# A nanobody against a Flavobacteriia thioredoxin family protein

A glutamate near the end of the last helix is the most distinctive residue of this site on a thioredoxin family protein from Flavobacteriia, drawing several nanobody side chains to one negative charge. All structures here are models, and every effect on binding is predicted rather than measured.

Target sequence: MSKFGELIDAQVPVLIDFFTEWHEQSISMNETIRHVAAALGDKARVIKIDVDKNKELAEALRIKGLPTFMIYKNGQMVWRQSGEFDANTLITIIQEQA

Starting nanobody: QVKLQESGGGLVQPGESLTLSCAVSVRNMRKLSLGWYRQAPGKQREMVASITRSGNTFYLDSVKGRFTVSRDNTKNTVKLQMNSLKPEDTAIYYCNAHDIRPNSIEMYWGQGTQVTVSS

In silico complex, binder last:
Amino acid sequence: MSKFGELIDAQVPVLIDFFTEWHEQSISMNETIRHVAAALGDKARVIKIDVDKNKELAEALRIKGLPTFMIYKNGQMVWRQSGEFDANTLITIIQEQA
Amino acid sequence: QVKLQESGGGLVQPGESLTLSCAVSVRNMRKLSLGWYRQAPGKQREMVASITRSGNTFYLDSVKGRFTVSRDNTKNTVKLQMNSLKPEDTAIYYCNAHDIRPNSIEMYWGQGTQVTVSS
């Protein structure tokens, strides 16, 4: 199983924030991601992936805009979208997967 | 494409109850994730209660046990039963819907209904 496959292989929903350190909109989402993690606790897994350090993965997943968010459940992607989102929107999507 | 209209707000005394109702103008409300938010003067809008497409509910800690959200997919309505109201519950209450698809999300808001709990 690949490293990415291990990250998304969880019984709780997995939120992935694909970001880069130089992209302003990606950085602006850090506070929102912390809020989501705090609100959901162990009911969700929250992961950040730096696309510059994971170029092959980003190309394989066709990451084109930043930030890009993906939500996985039981190893399957159930939602993805590029752009900025508020914490309540992300929490709502994750709660739909529980 | 989705229109939301709240009703049932008003002025009440502490300890009283109100029922908020939201009429959802859509062909199939079963596909929507629904909820209630509130915004008090000078504060940020906060999620009060949500109800998933499958009927699971979630509540803000300060309202848990006092508020109950429900949905009627045949009448296209969402309700918020508010019991044991307190002055800190004073806010504009908004009905909210999310249309969640694998590659997109759309969010819809009502115009809000005022709830005032006298002190």

Numbering is sequential along each chain, with no antibody scheme. The glutamate is target E96. Nanobody S33 hydrogen-bonds to it, T52 rests against it, and R53 adds a salt bridge and a backbone hydrogen bond. The rest of the site comprises the helix from N88 onward and a neighboring strand, V78 to Q81. Each step mutates the parent, the best nanobody so far.

## CDR3 between strand and helix

Step 1 makes I105->V in CDR3, and predicted affinity rises sharply. Valine keeps the isoleucine's backbone hydrogen bond to target Q81 and its packing against F85, T89 and I93, while nanobody H98 gains a hydrogen bond to target T89. A side chain one carbon smaller may let the loop settle better against the helix. This variant becomes the parent.

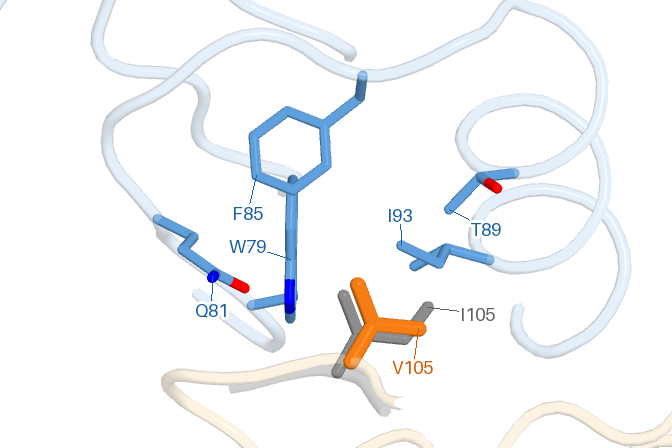
I105->V among target Q81, F85, T89 and I93, with the old side chain gray, the new one orange and target residues blue. Throughout, dashed lines are the polar contacts of just the one model drawn; the description keeps to bonds found in a majority of the models.

Step 2, V105->T, is strongly disfavored by the calculation. No reliable bound arrangement emerges. Threonine has nearly valine's shape but replaces a methyl with a hydroxyl, which is probably costly to bury against target F85 and I93. V105 stays.

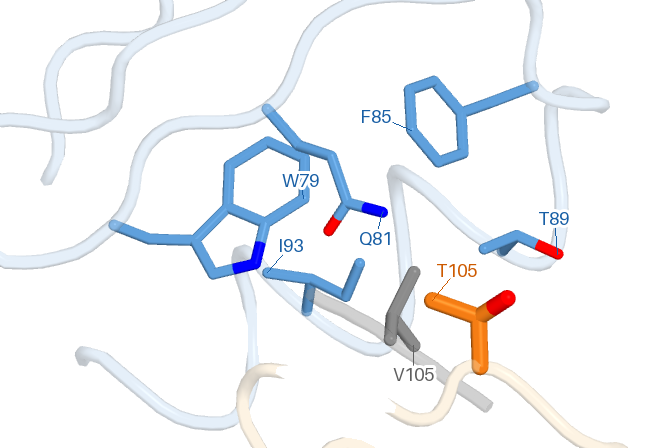
V105->T beside target F85, T89 and I93.

With S104->F, step 3 comes out behind in the prediction. Both residues hydrogen-bond to target W79 through the backbone, and the ring finds no new partner. The contacts do not explain the loss, and serine is retained.

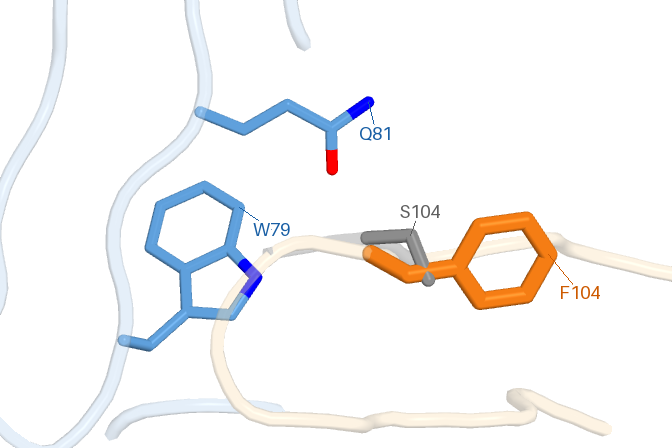
S104->F near target W79 and Q81.

## The E96 cluster and CDR3

Step 4 combines S33->R in CDR1 with S104->D, for a large predicted loss. The complex cannot be modelled with confidence, and the pair is dropped. Arginine complements target E96 in charge but may not fit where the small serine bonded to it, while aspartate brings a charge to the strand edge. Either could be responsible.

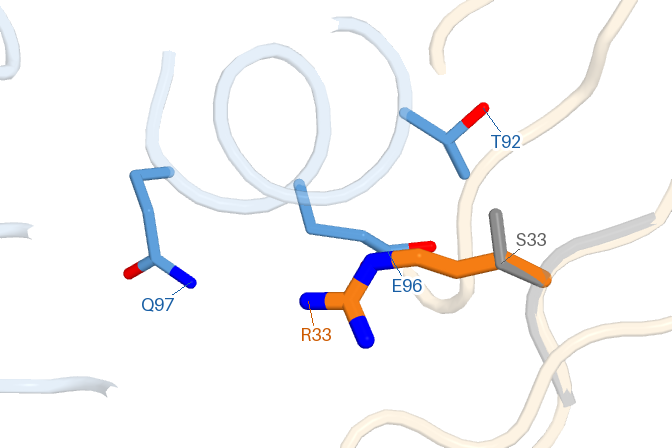
S33->R, laid onto the parent's pose, with target T92, E96 and Q97.

Step 5, T52->I in CDR2 with I100->M in CDR3, scores far below the parent. The original residues lie against target E96 and I93 respectively, but the variant has no dependable placement and is discarded. One mutation removes a hydroxyl and the other trades a branched side chain for a flexible one; this step cannot separate their effects.

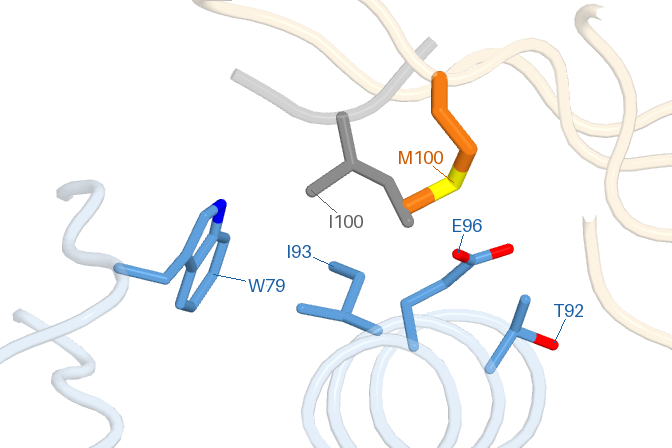
I100->M near target W79, T92, I93 and E96.

In step 6, R53->Y and H98->I are made together, and predicted affinity falls steeply. The binding mode becomes uncertain. Tyrosine cannot reproduce the salt bridge to target E96, nor can the isoleucine side chain hydrogen-bond to T89. With two polar interactions at stake, neither takes the blame alone, and the parent stands.

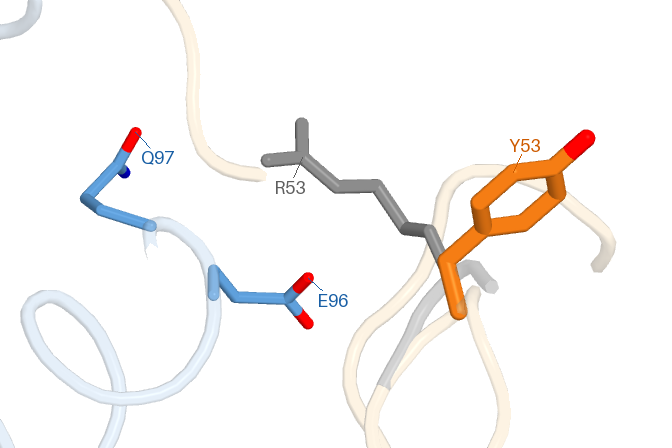
R53->Y beside target E96 and Q97.

Step 7 pairs S33->D with V105->P and comes out far behind in the prediction. No trustworthy complex results, and neither is kept. Aspartate would put a negative charge beside target E96. Proline restricts the backbone and lacks an amide hydrogen, which could disrupt the bond to Q81.

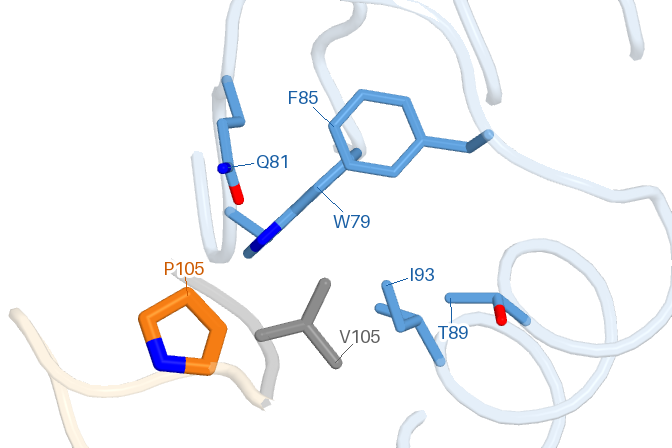
V105->P, laid onto the parent's pose, with target Q81, F85, T89 and I93.

## The helix flank and the strand edge

Step 8 introduces S50->K and F58->Y in CDR2, and the calculation favors the pair. Serine hydrogen-bonded only to target Q95, whereas the longer lysine bonds to both T92 and Q95. Tyrosine lies against Q95 as phenylalanine did, and nanobody M47 loses contact with target N88. The extra hydrogen bond is a plausible cause, although neither mutation is tested alone. Both pass into the new parent.

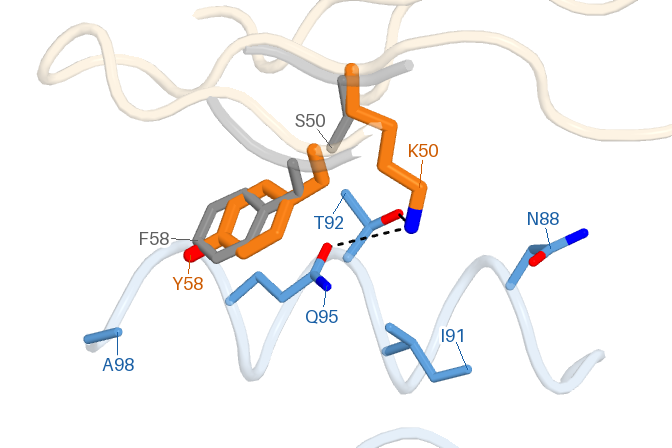
S50->K and F58->Y along target N88, T92 and Q95.

H98->L with P102->F, step 9, leaves predicted affinity essentially unchanged. Leucine still touches target T92 but gives up T89. Phenylalanine preserves proline's backbone hydrogen bond to R80 and spreads over target M77 to R80. Elsewhere, nanobody K50 gains packing on target T92, and S104 loses its bond to W79. The wider contact yields no net benefit, so the parent remains.

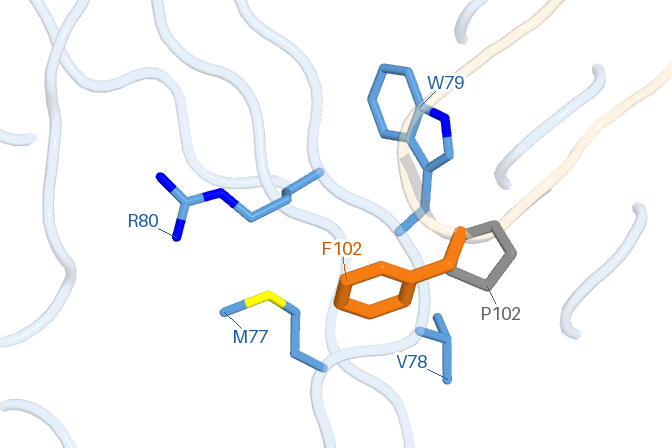
P102->F against target M77, V78, W79 and R80.

Step 10 tries Y58->W with S104->T, and the predicted loss is large. Tryptophan reaches beyond target Q95 to K43 and A98, and the backbone bond from position 104 moves from W79 to Q81. Nanobody K50 now presses on target T92 but loses its hydrogen bond to Q95. The bulkier residues may shift the interface away from its better polar contacts, though their shares are unknown. Both are set aside.

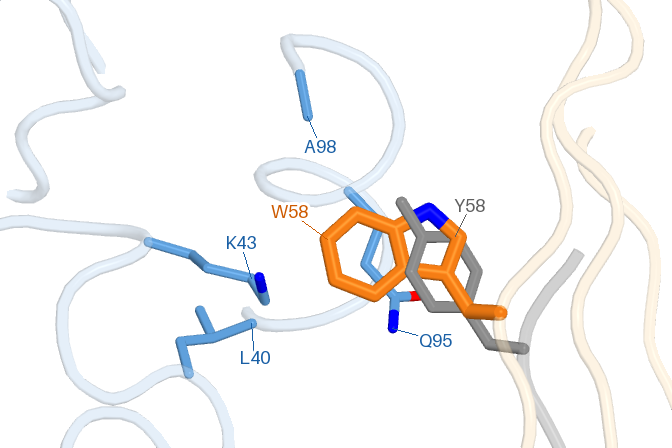
Y58->W among target L40, K43, Q95 and A98.

## The helix face from T89 to E96

Step 11, T52->I with R101->N in CDR3, scores about level with the parent. Isoleucine takes over threonine's contact with target E96, and position 101 only grazes W79 before and after. Nanobody K50 gains packing on target T92, while H98 loses it and S33 no longer packs against E96. The pair is not adopted.

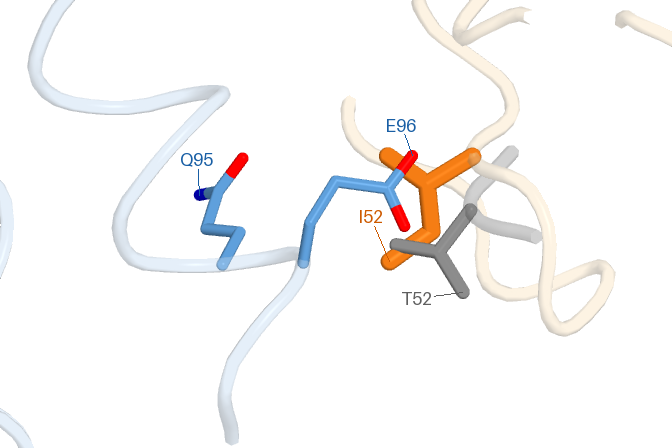
T52->I, from the double mutant, beside target Q95 and E96.

Step 12 makes T52->I alone, with neither a predicted gain nor a loss. The contacts shift as in step 11, suggesting that R101->N mattered little and that the threonine hydroxyl is dispensable. Suspicion for step 5 therefore leans toward I100->M, although that step had a different parent. T52 stays.

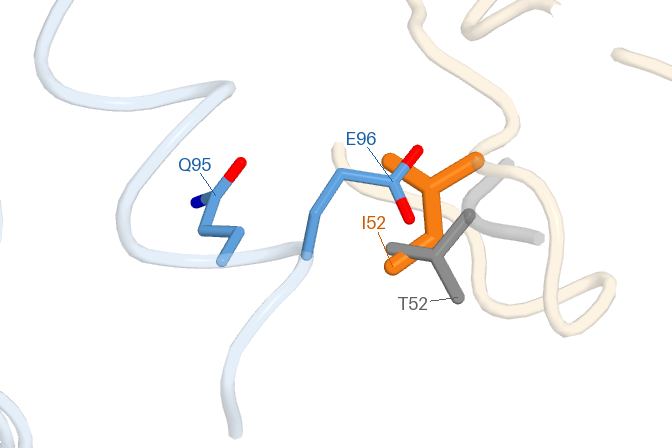
T52->I as a single mutation, with target Q95 and E96.

For H98->L alone, step 13, the prediction is roughly a tie. Leucine keeps the contact with target T92 and forfeits the hydrogen bond and packing with T89, while nanobody K50 again settles against T92. The T89 bond thus seems optional in this parent and may not explain the gain in step 1. By comparison, P102->F appears to have added little in step 9. Histidine is kept.

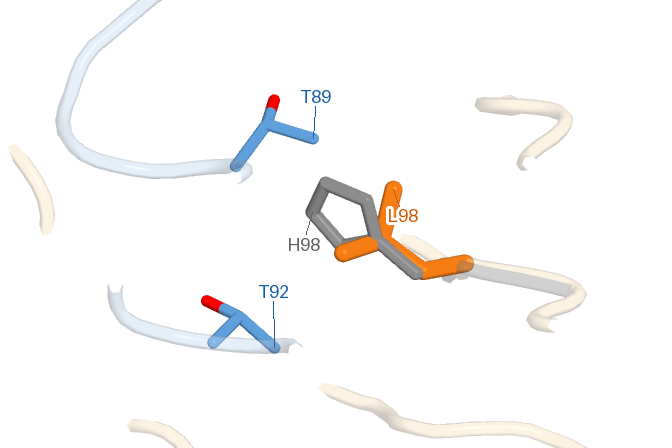
H98->L next to target T89 and T92.

The calculation heavily disfavors K50->Y in step 14. Tyrosine rests on target T92 but makes neither of lysine's hydrogen bonds to T92 and Q95, and nanobody H98 loses its packing against target T89. A rigid ring apparently cannot replace a flexible chain whose amino group serves two polar partners. K50 remains.

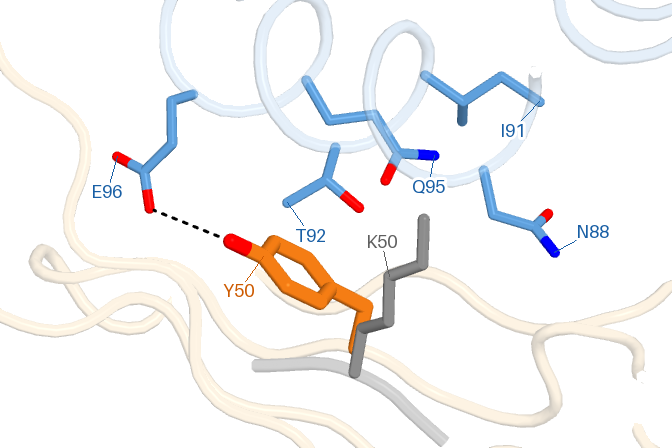
K50->Y facing target T92, Q95 and E96.

Step 15 joins R53->M to V105->I and scores far below the parent. The model cannot place this variant reliably, and it is dropped. Methionine offers much of arginine's length without the charge that pairs with target E96, and isoleucine reverses the gain of step 1. Both may contribute.

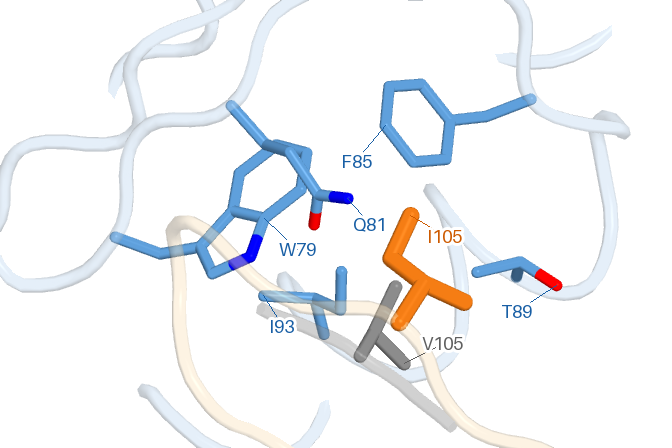
V105->I, laid onto the parent's pose, with target Q81, F85, T89 and I93.

In step 16, R53->T alone makes predicted affinity fall sharply. No convincing pose is found. Threonine is short and neutral, so it cannot form the salt bridge to target E96. Loss of that charge pair is the likely cause, and it could also account for steps 6 and 15. R53 is retained.

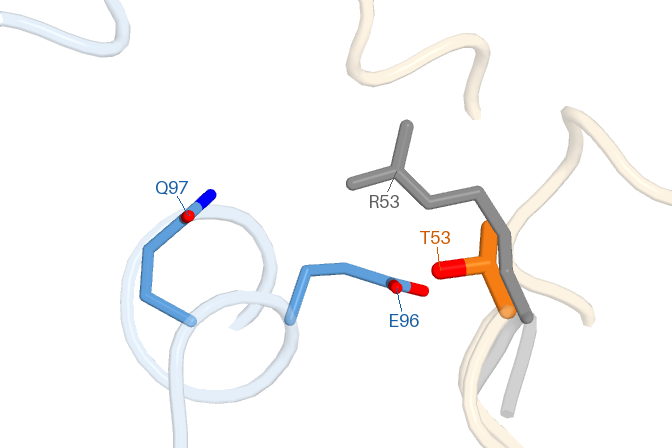
R53->T, laid onto the parent's pose, with target E96 and Q97.

## What the target wants from a binder

The best design is that of step 8, carrying I105->V, S50->K and F58->Y. It comes out far ahead of the start in the prediction, with a confidently modelled interface.

Final nanobody: QVKLQESGGGLVQPGESLTLSCAVSVRNMRKLSLGWYRQAPGKQREMVAKITRSGNTYYLDSVKGRFTVSRDNTKNTVKLQMNSLKPEDTAIYYCNAHDIRPNSVEMYWGQGTQVTVSS

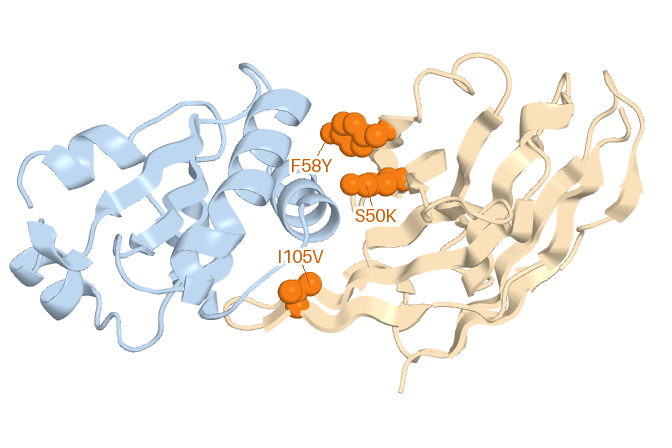
The final complex, with the target pale blue, the nanobody pale orange and the side chains that differ from the start as orange spheres.

The predictions favor three anchors. Target E96 wants arginine at nanobody position 53, supported by a small hydrogen-bonding S33. The patch formed by target F85, T89 and I93 wants a compact nonpolar residue at 105, where valine outperforms both isoleucine and threonine. Target T92 and Q95 suit a long, flexible hydrogen-bond donor, K50, with Y58 alongside. CDR3 completes the interface with I100 against target I93 and backbone bonds to W79, R80 and Q81. Nanobody positions 52 and 98 tolerate isoleucine and leucine respectively, without predicted benefit.

The calculations argue against removing the charge at 53, placing a hydroxyl at 105, or substituting tyrosine at 50 or phenylalanine at 104. Charged residues at 33, methionine at 100, proline at 105 and tryptophan at 58 are also suspect, though each is seen only in combination. In these models, variants with larger rings touch more of the target yet do not improve predicted binding.